The target is Holliday junction resolvase.

Target sequence: MTNNKESTRYYSNLHEDSVCKALNGRRNANSGAGKFTGGDVTVPSCGLLVECKTSMSEKDSFSIKREWLEKVKQETFATRNNNSVLCFNFGPGQKNYYVIPEKLMKFLVEKLSEEEA

Starting minibinder sequence: MKIIVKRVGNQEVVTVFLTKKEFRRFLRSMGSYRQDLDDNEVVVIPVYDEGEEIDENFKVYVDDLNQ

In silico complex, binder last:
């Protein structure tokens, strides 16, 4: 019989693994709780730090907290990464949704348009 | 890519739907950018397979607890 802590870790591991596969990233040691550990997943090829917010049950909605984004930005610079991304889902094993700063999105859209021109 | 602005309560949330191919291109480009610490606006990105029908019926809020 598993307790709530083991179930939470299981779903968080599934989410982090899915992000690693999708982004070609690596799970960070000591991820999660400490304010000095720096995110859940690192994507070294592009200097990206990812914070995963895992839904432990199916949800109809998700609330993104601005404080999460502010924290992961600080951790990004502290760990010598370039950019940060938040990743969330609406339930165990469900689709990943990514959250990035608007200025980064504008840069990326401009780059994509240049490739198509 | 499809870009919409979803109104959720008093908020507008920019949502950008990318295919997996487009998302991989974004990842390749991210390394040449360094994020701005005072960029406070966010964009939500659902990623879908090529040919997959986009589902716009999800609810995402941006919660400003202290503002």
């Amino acid at each position: 019989m598993t307790n709530n802590k083991e179930s939470t870790r299981y779903y968080s591991n599934l989410h982090e693994d899915s992000v690693c596969k999708a982004l070609n990233g690596r799970r960070n040691a000591n991820s999660g709780a400490g304010k000095f550990t720096g995110g859940d997943v690192t994507v070294p090829s592009c200097g990206l730090l990812v914070e995963c917010k895992t839904s432990m049950s199916e949800k109809d909605s998700f609330s993104i907290k601005r404080e999460w984004l502010e924290k992961v930005k600080q951790e990004t610079f502290a760990t010598r990464n370039n950019n940060s991304v938040l990743c969330f889902n609406f339930g165990p094993g469900q689709k990943n949704y990514y959250v990035i700063p608007e200025k980064l999105m504008k840069f990326l859209v401009e780059k994509l348009s240049e490739e198509e021109a | 890519m499809k870009i919409i602005v979803k109104r959720v309560g008093n908020q507008e949330v920019v949502t950008v739907f990318l295919t997996k191919k487009e998302f991989r291109r974004f990842l390749r480009s991210m390394g040449s950018y360094r994020q701005d610490l005072d960029d406070n606006e966010v964009v939500v990105i659902p990623v879908y397979d090529e040919g997959e029908e986009i589902d716009e019926n999800f609810k995402v809020y941006v919660d400003d607890l202290n503002q």

All structures and effects on binding described here are computational predictions, not measurements.

Swapped into the starting binder, L37I/D39S/F58L is predicted to impair binding. Among these loop residues, I37 keeps its backbone hydrogen bond to target K73 but no longer rests against that residue, S39 loses the aspartate's contacts with target K103, and L58 still meets target F90 and Y97. The loss cannot be assigned to any one substitution.

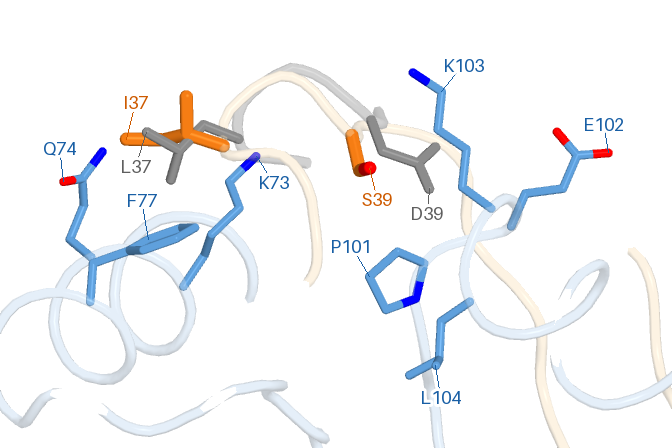
Binder L37I and D39S near target K73, F77 and K103, with old side chains gray, new ones orange and target residues blue. Throughout, dashed lines are the polar contacts of just the one model drawn; only those that persist from model to model count as bonds in the text.

The predicted affinity of the L37P candidate comes out ahead of the starting design's. Proline keeps the backbone hydrogen bond to target K73 and the contact with F77. Like I37, it gives up packing with K73, which therefore seems dispensable. Its ring may help by stiffening the loop in a suitable shape. L37P is carried forward.

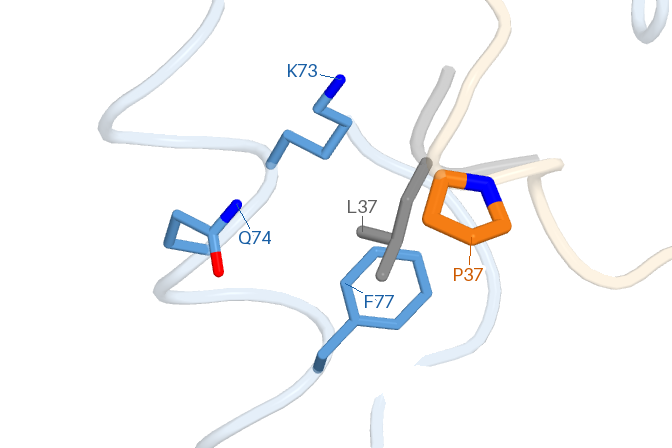
Binder L37P beside target K73, Q74 and F77.

Introducing F26H into the binder's helix leaves predicted affinity about level with the best design so far. Phenylalanine lies against target M105, L108, V109 and L112, whereas the smaller, more polar histidine retains only L108 and L112. Full coverage of this hydrophobic patch appears unnecessary. F26 stays for now.

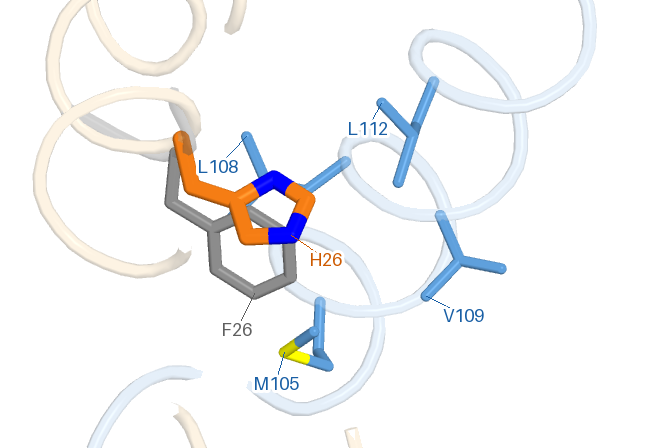
Binder F26H with target M105, L108, V109 and L112.

Consider R28Y/F58R/Y61F, which tends to leave predicted binding alone. Binder helix position 28 loses a marginal contact with target E115. R58 stays against target F90 but trades packing with Y97 for a hydrogen bond to Q94. In the binder's last strand, F61 preserves the backbone hydrogen bonds to target F62 and I64, which need no tyrosine hydroxyl. The set is not kept.

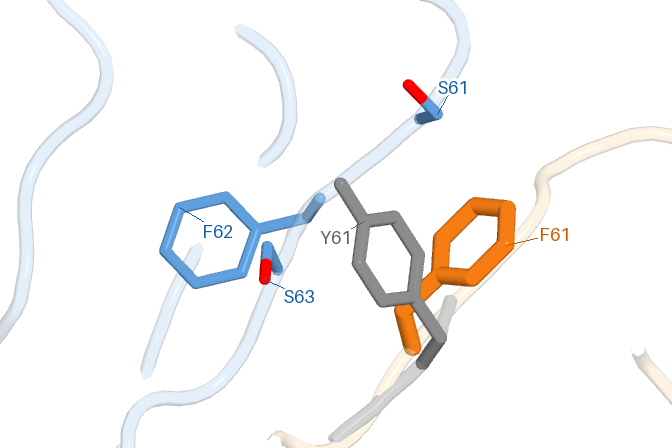
Binder Y61F alongside target S61, F62 and S63.

In the best design so far, S29G makes no appreciable difference to modelled binding. The helical serine touches target K111, while glycine only grazes F107, L108 and K111. Binder M30 and S32 pick up contacts with target I100 and F107, respectively, which may compensate. S29 is retained.

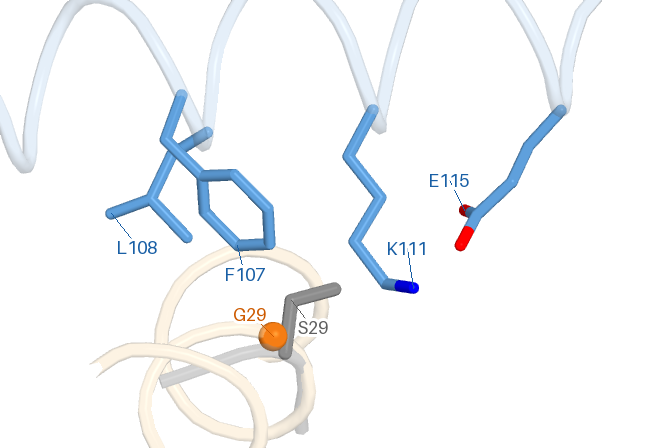
Binder S29G near target F107, L108, K111 and E115.

The computed affinity of the D36G/P46K/Y48V candidate comes out even with the best design so far. All of these lie in binder loops. G36 forfeits a salt bridge to target K103, K46 adds contact with target K95 while keeping Y97, and V48 loses the tyrosine's faint contact with K95. Either the salt bridge matters little or other changes offset its loss. None is carried forward.

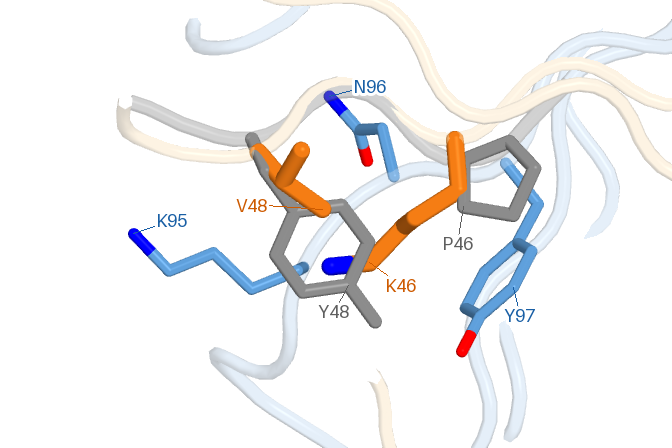
Binder P46K and Y48V near target K95, N96 and Y97.

Introducing V13I/F26H/K59E increases predicted affinity over the best design so far. Binder strand position 13 has no lasting target contact with either side chain, and H26 again touches only target L108 and L112. In the last strand, E59 keeps the backbone hydrogen bonds to target D60 and F62 and adds a hydrogen bond to S61. That bond is a plausible source of the gain, since F26H alone is neutral, but K59E is not tested separately. All three substitutions are carried forward.

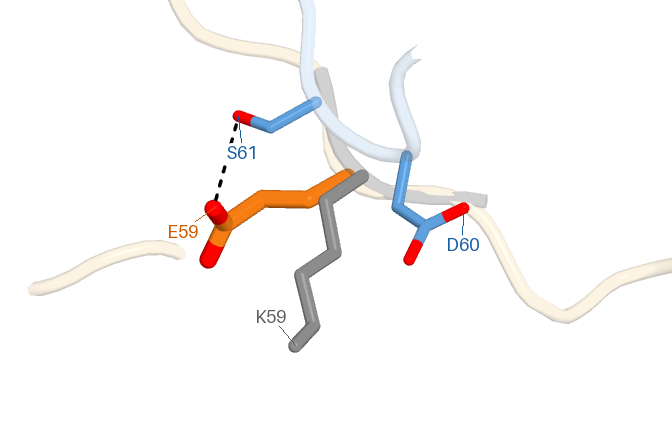
Binder K59E beside target D60 and S61.

Next is P46V, which is expected to leave binding much as it is. Valine, like proline, sits against target Y97. In the preceding binder strand, V44 exchanges target F88 for Y97, and I45 exchanges Y98 for M105, so packing seems to shift without improving. P46 remains.

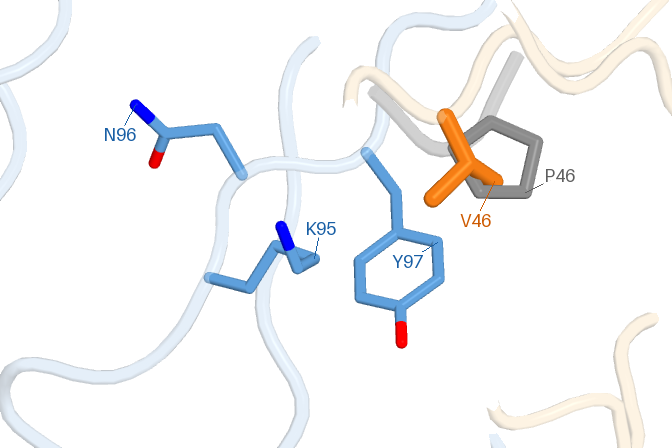
Binder P46V with target K95, N96 and Y97.

Swapped into the best design so far, M30F/D39A/F58Y weakens predicted binding. In the helix, F30 keeps methionine's contacts with target L48, L104 and L108 and also reaches C46. A39 loses the hydrogen bonds to the backbone of target E102 and K103, although its own backbone bonds to K73. Y58 meets target F90 and Y97 as before. Crowding at position 30 or the lost bonds at 39 could be responsible, but neither is isolated.

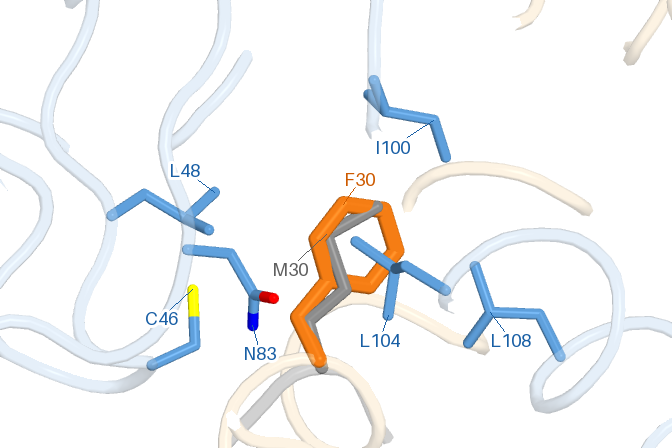
Binder M30F among target C46, L48, N83, I100, L104 and L108.

Set against the best design so far, the P46L candidate comes out behind in predicted affinity. Leucine keeps target Y97 and reaches K95, while binder I45 loses its packing with target Y98. The contacts do not explain the decline, since the neutral P46V shares that loss and K46 also reaches K95 in a neutral combination.

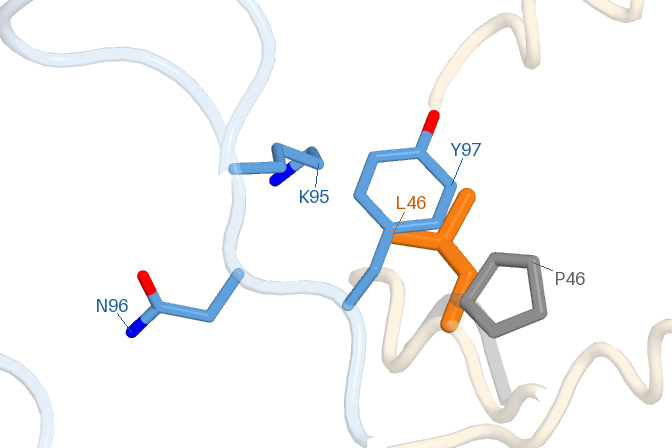
Binder P46L with target K95, N96 and Y97.

Introducing L65F leaves computed affinity essentially unchanged. Neither side chain at this loop position near the binder's C-terminus stays in contact with the target, so the aromatic ring presumably has nothing to engage. L65 is retained.

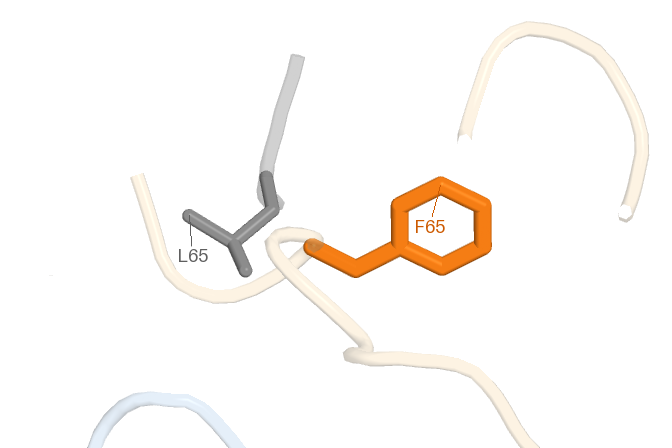
Binder L65F, with the old binder laid onto the new pose and no target residue close enough to draw.

Consider D39Y, which has little effect on predicted binding. The aspartate hydrogen-bonds to the backbone of target E102 and K103 but puts a negative charge close to E102. Tyrosine removes that charge, lies against both residues and hydrogen-bonds to E102, while the bond to the K103 backbone is lost. These effects may cancel, and D39 stays.

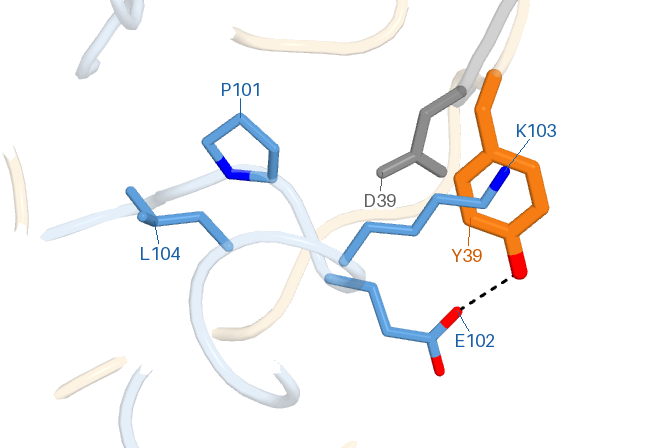
Binder D39Y near target P101, E102, K103 and L104.

Placed in the best design so far, D39N does not noticeably alter modelled binding. Asparagine preserves the hydrogen bonds to the target E102 and K103 backbone without the like charge. The absence of a gain suggests that repulsion from E102 costs little here. The substitution is not adopted.

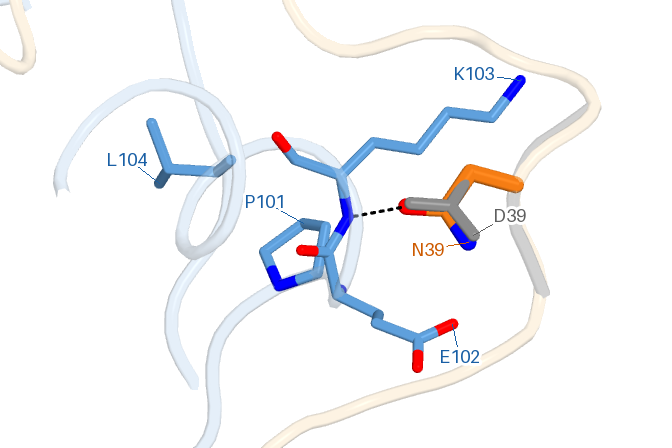
Binder D39N near target P101, E102, K103 and L104.

The predicted affinity of the E41D candidate falls far behind that of the best design so far. E41, just before the binder's third strand, forms a backbone-to-backbone hydrogen bond with target E102 and lies against it. With aspartate, the binder cannot be placed reliably, so its new contacts are unknown. The shorter side chain may pack poorly or disturb the backbone where the strands begin to pair.

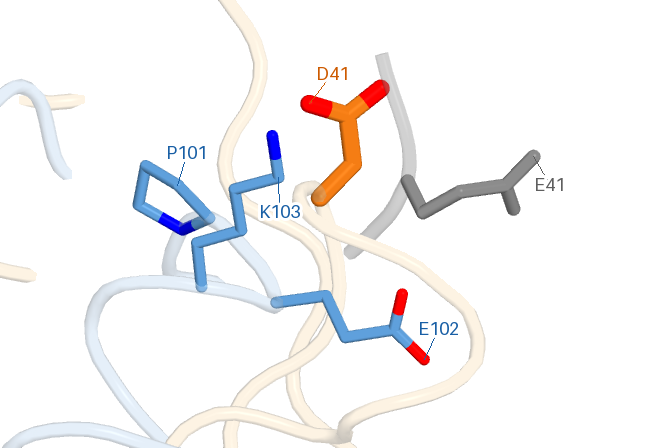
Binder E41D laid onto the earlier design's pose, beside target P101, E102 and K103.

Introducing N40D/P46V/L65V leaves expected affinity about the same. In the loop, D40 turns a hydrogen bond with target K73 into a salt bridge and gains a backbone hydrogen bond to R66, but brings like charge near E70, a possible offset. V46 again touches target Y97, and V65 makes no persistent contact. The set is not kept.

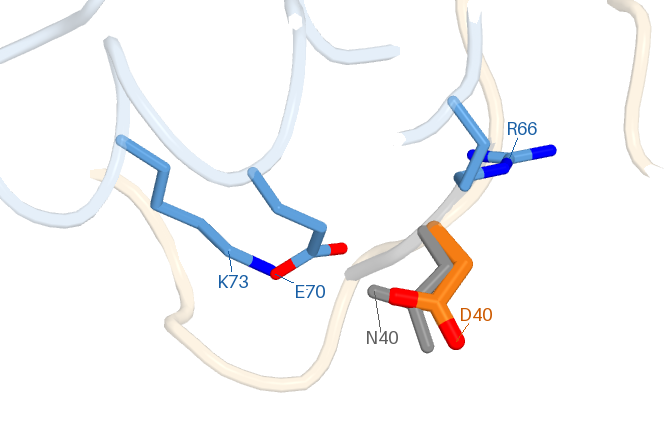
Binder N40D among target R66, E70 and K73.

Consider E41K, which tends to leave predicted binding where it is. Lysine keeps both the backbone hydrogen bond and the packing with target E102, and the charge reversal brings no salt bridge. Together with E41D, this suggests that side-chain length or backbone preference matters more than charge at this position. E41 is retained.

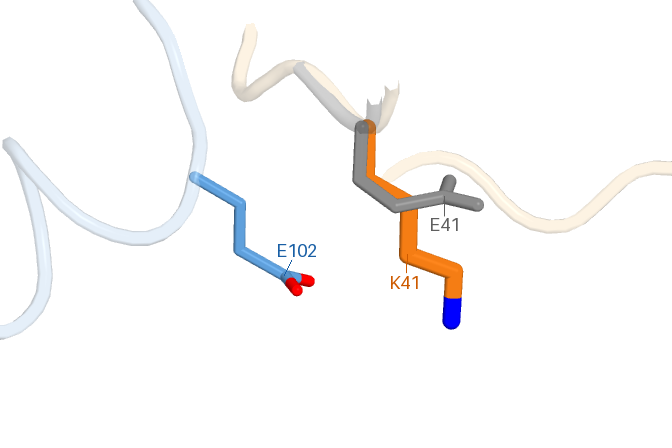
Binder E41K beside target E102.

The best design overall carries V13I/F26H/L37P/K59E. It has a confidently modelled interface and is predicted to bind better than the starting design.

Final minibinder sequence: MKIIVKRVGNQEIVTVFLTKKEFRRHLRSMGSYRQDPDDNEVVVIPVYDEGEEIDENFEVYVDDLNQ

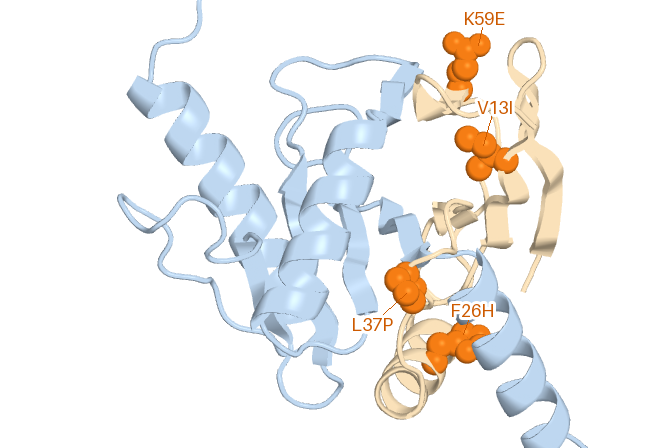
The final complex, with the target pale blue, the binder pale orange and side chains that differ from the start as orange spheres.

The predictions favor a binder that pairs its backbone with the target's strands, using positions 41, 43 and 45 against target E102, I100 and Y98, and positions 59, 61 and 63 against D60, F62 and I64. Hydrophobic side chains at binder 42–45 and 60 cover target L69, F88, Y98, I100 and M105. From the helix, F23 and L27 meet target L23, and M30 meets L48, L104 and L108, while Q35 in the following loop hydrogen-bonds to target N82–S84. Most of these side chains are never varied, so their importance is inferred from the structures.

Among the positions tested, the predictions favor proline at 37 against target F77 and, less certainly, glutamate at 59 beside target S61. Position 41 appears to need a long side chain of either charge, 46 accepts proline or valine, 26 accepts phenylalanine or histidine, and 39 accepts aspartate, asparagine or tyrosine, each able to hydrogen-bond to the target. Aspartate at 41 is the clearest choice to avoid, followed by leucine at 46. Both disfavored combinations put a small residue at 39 and alter F58, so they warrant caution, although neither change is shown to be the cause.